How does a binder grip a surface that is mostly polar? This site, on an FMN-binding domain-containing protein from Actinomycetes, mixes serines, glutamines, an aspartate and loop backbone with a few nonpolar and aromatic side chains. A nanobody covering it has to compensate for the hydrogen bonds those polar groups would otherwise make with water.

Target: MTGTATGRVSSTPYGPVQVAVTMVKGRITGIRALRTPTDAARSRQIAAMAVPRLTREALDAQGAGIDAVSGASYTSQGYVQSLQSALDRAGARAH

Starting nanobody: DVQLQASGGGSVQAGGSLRLSCVASQNISRFPNMGWYRQVPGSQRERVALILGTTTNYAGSVEGRFTISRDNAKNSIYLQMNNLKPEDSAVYYCRAGDDDDYWGQGTQVTVSS

Here is the predicted structure of the unmutated complex.
């Protein structure tokens, strides 16, 4: 599968998280955060710290089976749920 | 303040099974992040199994042999460990996280060949 798939928006107590995944020949080549929590300055700071780490872990693991980022459990949850949804959609389109 | 109590460790021969339990002092439904980690002396603590929201994942070395589960009514998570190997010997810690991270005291698992 080659292309981009957008995950479902994942709700958290601090706001929505949504990612899109870009794939080339079945490998994840990029992940873009389309929505992250922005309502409070602390939530923005947590997302700014956590999202790059989650993206790196997901690229290394080639999937959503990654560790949560310490101090960012809700953002980690939202990221992983949206990413898994994106990967499921990408897999469905490959058929 | 959250307390986690891990139990169920012990000694077992290779190929055997153990079930670890972790009981929280608060309602575990508040934690999006719950999991089991393990550490051998001289090494960093490593992820074994993780529940993150509605998803679960496992370290590759235990996939197919270990199963994490959650029972909100009992404020507990569990780790069913089957087909144990000597390299699974470690102190096993449970973890719960929201805005903060909380760790249990650990329970020793020893697998003899």
């Amino acid at each position: 599968m080659t292309g981009t798939a957008t995950g479902r928006v994942s709700s958290t107590p601090y706001g929505p998280v949504q990612v899109a995944v870009t794939m080339v020949k079945g490998r994840i080549t990029g992940i873009r955060a389309l929505r992250t929590p922005t309502d409070a300055a602390r939530s923005r700071q947590i997302a700014a710290m956590a999202v790059p780490r989650l993206t790196r872990e997901a690229l290394d693991a080639q999937g959503a089976g990654i560790d949560a980022v310490s101090g960012a459990s809700y953002t980690s949850q939202g990221y992983v749920q949206s990413l898994q949804s994106a990967l499921d959609r990408a897999g469905a389109r490959a058929h | 303040d959250v307390q986690l109590q891990a139990s169920g460790g012990g000694s077992v021969q290779a190929g055997g099974s153990l079930r670890l339990s972790c009981v929280a002092s608060q309602n575990i439904s508040r934690f999006p992040n719950m999991g089991w980690y393990r550490q051998v002396p001289g090494s960093q603590r490593e992820r074994v199994a993780l529940i993150l929201g509605t998803t679960t994942n496992y370290a590759g070395s235990v996939e197919g042999r270990f199963t994490i589960s959650r029972d909100n009514a009992k404020n507990s998570i569990y780790l069913q460990m089957n087909n144990l190997k000597p390299e699974d010997s470690a102190v096993y810690y449970c973890r719960a996280g929201d805005d903060d991270d909380y760790w249990g005291q650990g329970t020793q698992v020893t697998v003899s060949s």

All structures and binding effects here are computed predictions, not experimental results. Residues are numbered sequentially along each chain, without an antibody scheme, and edits are always to the binder. Each candidate is built from and compared with the incumbent, the best design so far.

## Candidate 1: T55V and D98I

T55 in CDR2 rests against target V80, while D98 in CDR3 touches target Y74 and hydrogen-bonds through its backbone to target S73. With valine and isoleucine in their places, the candidate scores below the starting design. No reliable pose emerges, and neither edit can be singled out.

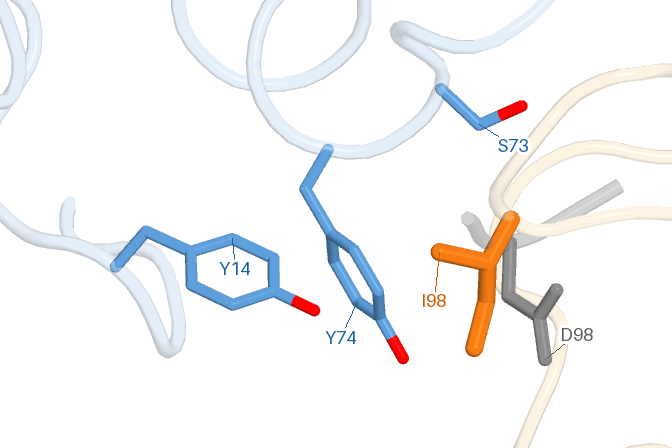
D98I overlaid on the earlier pose, with the old side chain gray, the new one orange and target Y14, S73 and Y74 blue. These views use one predicted model apiece and draw its polar contacts as dashes; only those that persist from model to model count as bonds in the text.

## Candidate 2: D101S

Serine replaces the CDR3 aspartate that hydrogen-bonds to target S70. The edit is predicted to destabilize the complex severely, leaving the binder's placement uncertain. Serine may be too short to keep that bond.

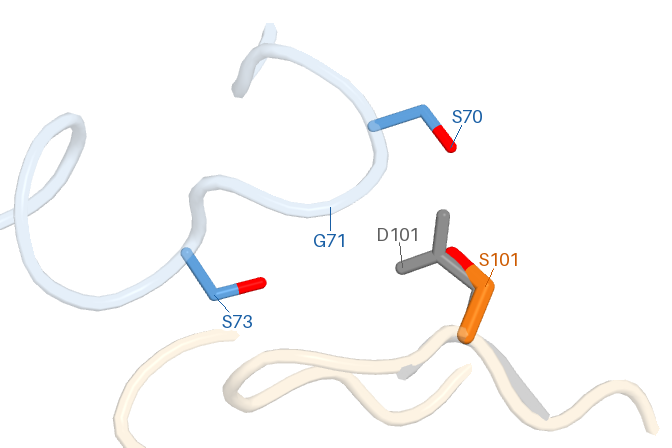
D101S overlaid on the earlier pose, near target S70, G71 and S73.

## Candidate 3: G97L and D98I

Both edits add aliphatic bulk to CDR3, where G97 grazes target S73 and D98 contacts target S73 and Y74. The pair scores above the starting design and is carried forward.

L97 now makes the backbone hydrogen bond to target S73, while I98 only brushes the surface. Binder N33 gains a hydrogen bond to target Q77, though binder P32 and L52 lose some packing. The loop probably settles differently, but the credit cannot be divided between the edits.

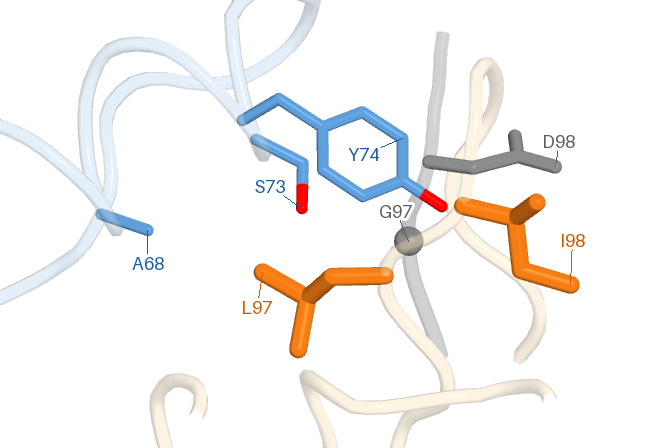
G97L and D98I beside target A68, S73 and Y74.

## Candidate 4: L52M

L52 in CDR2 lies against Q77 and V80 on the target's helix. Methionine here scores far below the incumbent and gives no dependable pose. Since it is also hydrophobic, its longer, unbranched shape is the likelier problem.

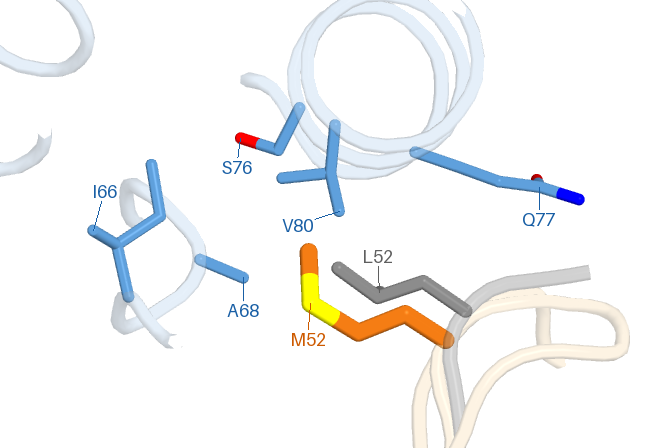
L52M among target I66, A68, S76, Q77 and V80.

## Candidate 5: L52N

The same leucine, touching target Q77 and V80, becomes asparagine. A large destabilization is predicted, with no well-defined docking. Asparagine branches much as leucine does, but its amide is probably costly to bury beside a valine.

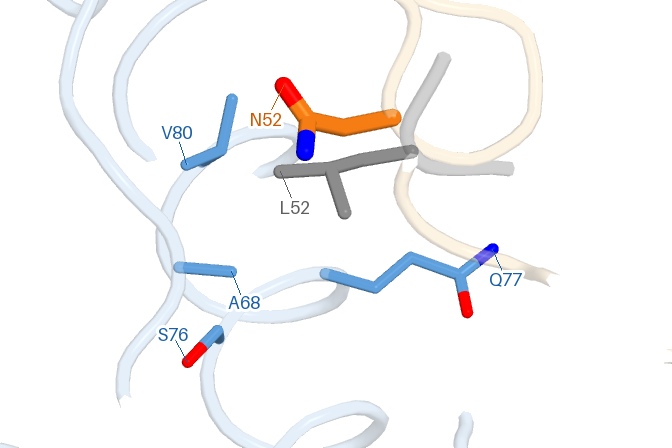
L52N facing target A68, S76, Q77 and V80.

## Candidate 6: L97V

Valine replaces the CDR3 leucine whose backbone bonds to target S73. This candidate scores far below the incumbent and cannot be placed reliably. Valine branches right next to the main chain, which may disfavor the loop conformation that makes the bond.

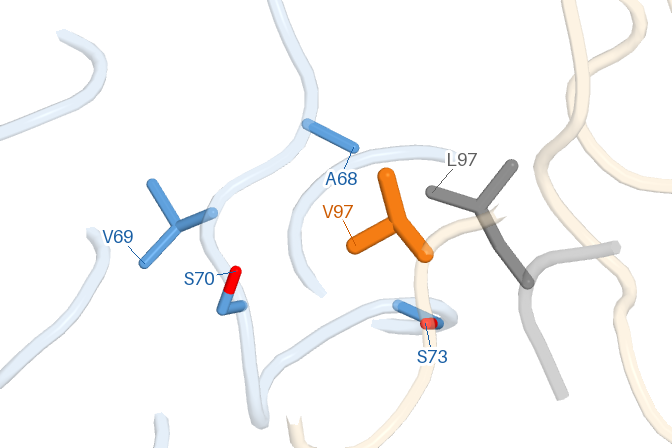
L97V near target A68, V69, S70 and S73.

## Candidate 7: T55V

T55 in CDR2, which now leans on target Q81, trades its hydroxyl for a methyl group. The edit is predicted to stabilize the complex and joins the incumbent.

V55 spans target V80, Q81 and Q84, plausibly because a nonpolar side chain suits the valine and the glutamines' methylene groups. At target S73, binder L97 adds packing and I98 a backbone hydrogen bond, while binder N33 loses a hydrogen bond. Both edits of candidate 1 are now present, so their value appears to depend on having G97L alongside.

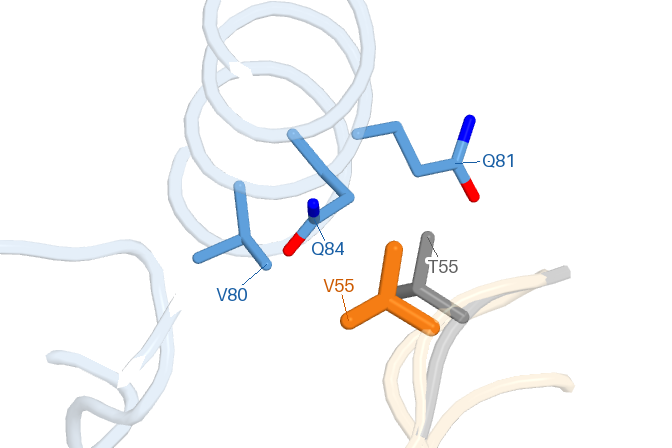
T55V against target V80, Q81 and Q84.

## Candidate 8: N57Y

N57 in CDR2 sits against target G65 and hydrogen-bonds to the backbone of target I66. Tyrosine in its place is predicted to destabilize the complex sharply. No convincing pose remains, perhaps because the ring has no room so close to the target's loop.

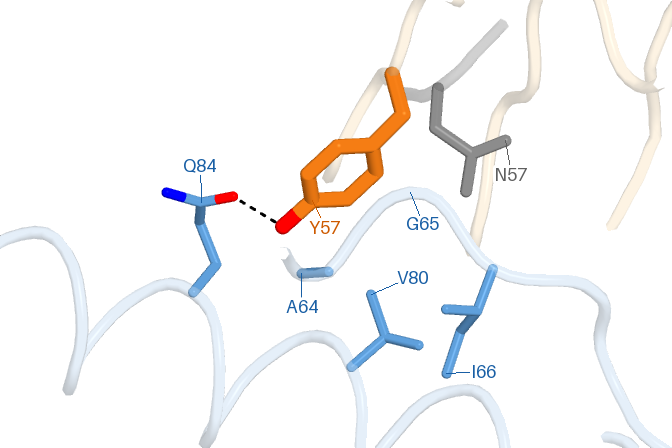
N57Y with target A64, G65, I66, V80 and Q84.

## Candidate 9: L50M and G53V

In CDR2, L50 contacts target D67, and G53 skims target Q77 and Q81. Changing them to methionine and valine scores far below the incumbent. The binding geometry is unresolved; crowding at position 53 is plausible, but either edit could be responsible.

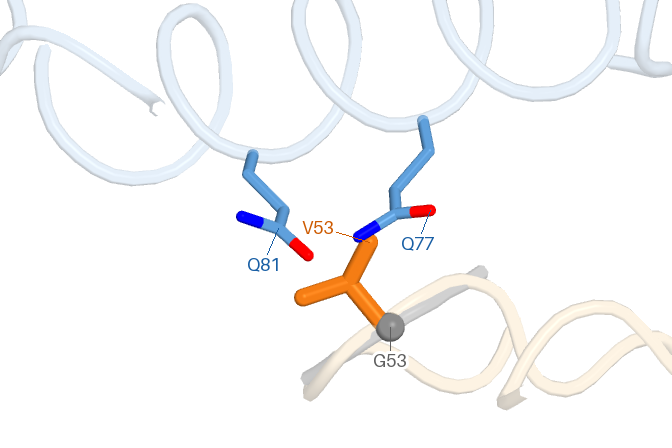
G53V overlaid on the earlier pose, beside target Q77 and Q81.

## Candidate 10: D101S

Serine again replaces D101, which still hydrogen-bonds to target S70 in the current incumbent. The result scores far below it.

This time the contacts can be read: S101 has no lasting partner on the target. The salt bridge from binder R95 to target D67 also goes, as do binder L97's packing and I98's backbone bond at target S73. The aspartate seems to hold much of CDR3 in position.

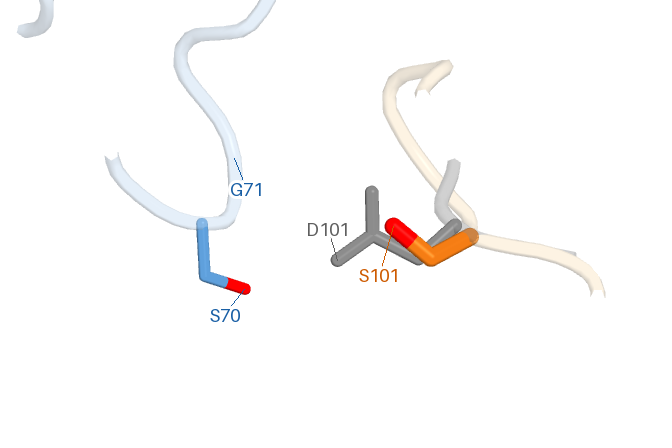
D101S next to target S70 and G71.

## Candidate 11: N57S

Serine shortens the CDR2 asparagine that touches target G65 and bonds to the backbone of target I66. The candidate scores above the incumbent and replaces it.

S57 keeps the G65 contact but gives up the hydrogen bond, and binder N33 loses one to the backbone of target S73. Meanwhile binder L52 regains target A68 and S76. A smaller residue may let CDR2 seat more snugly, with the packing outweighing the lost bonds.

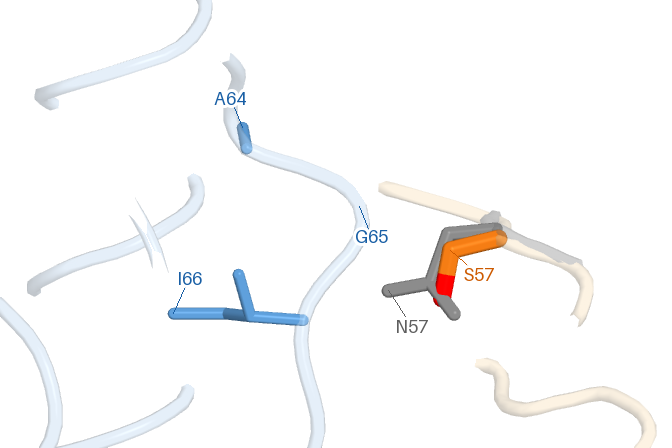
N57S beside target A64, G65 and I66.

## Candidate 12: S57K

That serine, resting on target G65, becomes lysine. The edit is predicted to destabilize the complex greatly and yields no trustworthy pose. Taken with the tyrosine result, this suggests limited space, although burying a charge could add to the cost.

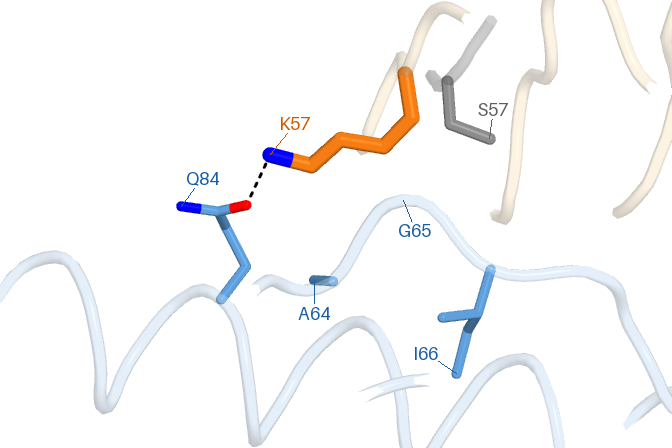
S57K near target A64, G65, I66 and Q84.

## Candidate 13: L97D and D101N

These edits move a negative charge along CDR3, where L97 packs against and bonds to target S73, and D101 bonds to target S70. Together they score far below the incumbent, with no settled arrangement of the chains. Lost leucine packing, a weaker bond from the neutral amide, or both could explain it.

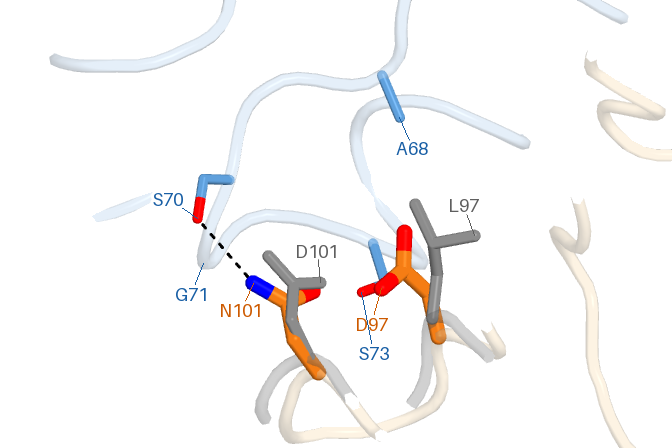
L97D and D101N with target A68, S70, G71 and S73.

## Candidate 14: G53I

Isoleucine replaces the CDR2 glycine that lightly touches target Q77 and Q81. Strong destabilization is predicted, and the binder finds no clear position. Glycine probably allows a close approach to the helix, or a backbone turn that branched residues resist.

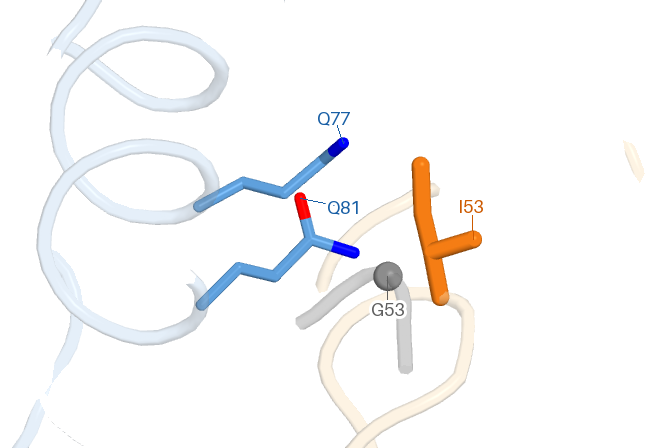
G53I facing target Q77 and Q81.

## Candidate 15: L52V

L52, now nestled among target A68, S76, Q77 and V80, is trimmed to valine. The candidate scores far below the incumbent.

V52 reaches only target Q77 and V80. Binder N33 leaves target Q77 for A68 and the S73 backbone, and binder R47 loses target I66. With methionine and asparagine also disfavored, this spot seems to need leucine's reach, shape and nonpolar character together.

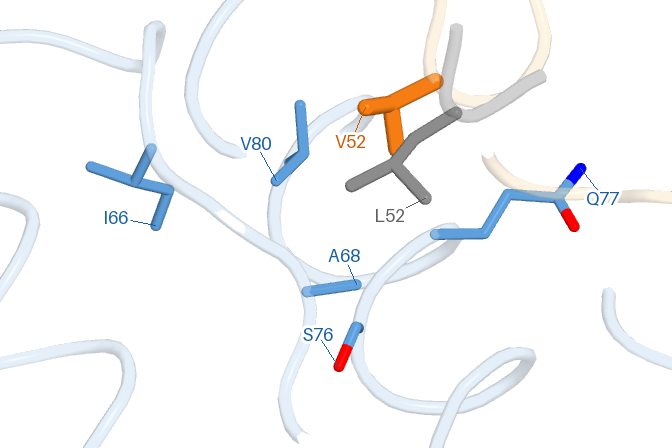
L52V among target I66, A68, S76, Q77 and V80.

## Candidate 16: L50N and I98F

L50, lying against target D67, becomes asparagine, and I98, whose backbone bonds to target S73, becomes phenylalanine. The pair is predicted to destabilize the complex substantially.

N50 bonds to the backbone of target I66, and F98 keeps its backbone bond while adding contact with target Y74. However, binder N33 switches its hydrogen bond from target Q77 to D67, and binder Y37 loses its packing against D67. These mixed changes neither explain so large a drop nor identify the edit behind it.

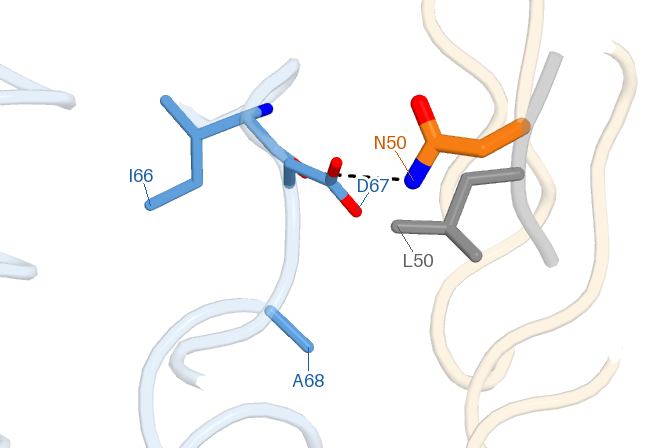
L50N beside target I66, D67 and A68.

## Candidate 17: T54S

T54 in CDR2 hydrogen-bonds through its backbone to target Q81. Serine here scores about level with the incumbent, which is retained. The bond persists, suggesting that threonine's methyl group contributes little.

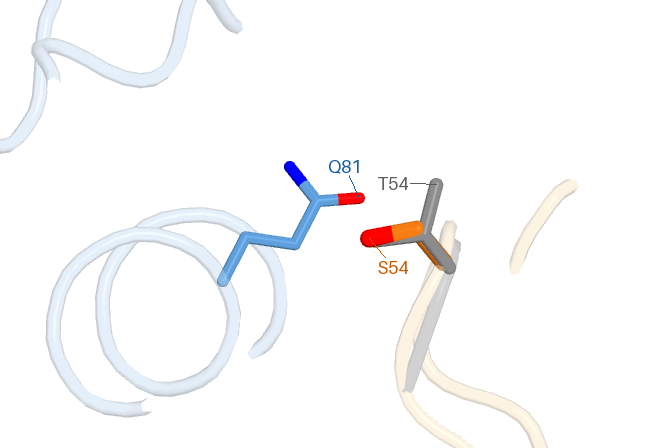
T54S next to target Q81.

## What this target wants

The best design is candidate 11, which carries T55V, N57S, G97L and D98I. It scores far above the start, and its interface is predicted with confidence.

Final nanobody: DVQLQASGGGSVQAGGSLRLSCVASQNISRFPNMGWYRQVPGSQRERVALILGTVTSYAGSVEGRFTISRDNAKNSIYLQMNNLKPEDSAVYYCRALIDDDYWGQGTQVTVSS

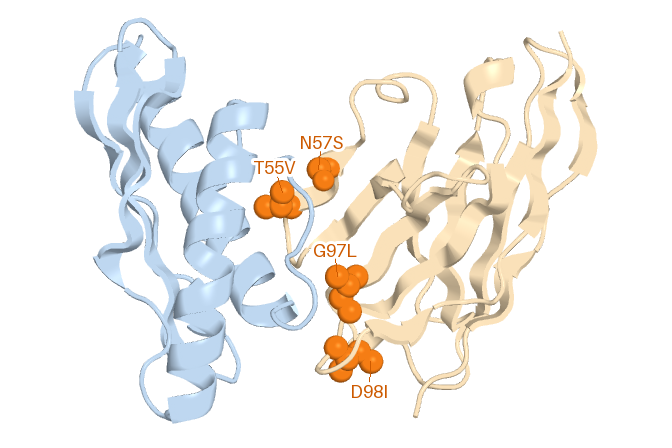
The final complex, with the target pale blue, the binder pale orange and the side chains changed by T55V, N57S, G97L and D98I as orange spheres.

Against the target's helix, the predictions favor closely fitted nonpolar side chains in CDR2: leucine at 52 for target A68, S76, Q77 and V80, and valine at 55 for target V80, Q81 and Q84. They favor glycine at binder position 53 and a small residue, serine, at 57. Position 54 works through its backbone and accepts threonine or serine.

In CDR3, they favor L97 with I98, both bonding through the backbone to target S73, and aspartate at 101 for target S70. Binder Y37, R47 and L50 surround target D67, binder P32 and N33 meet target Q77, and binder D99 bonds to target Y14, though none of these is varied alone.

The edits to avoid, on these predictions, are those that add bulk at binder positions 53 or 57, replace the leucines at 52 or 97, even with similar hydrophobic residues, or remove the carboxylate at 101.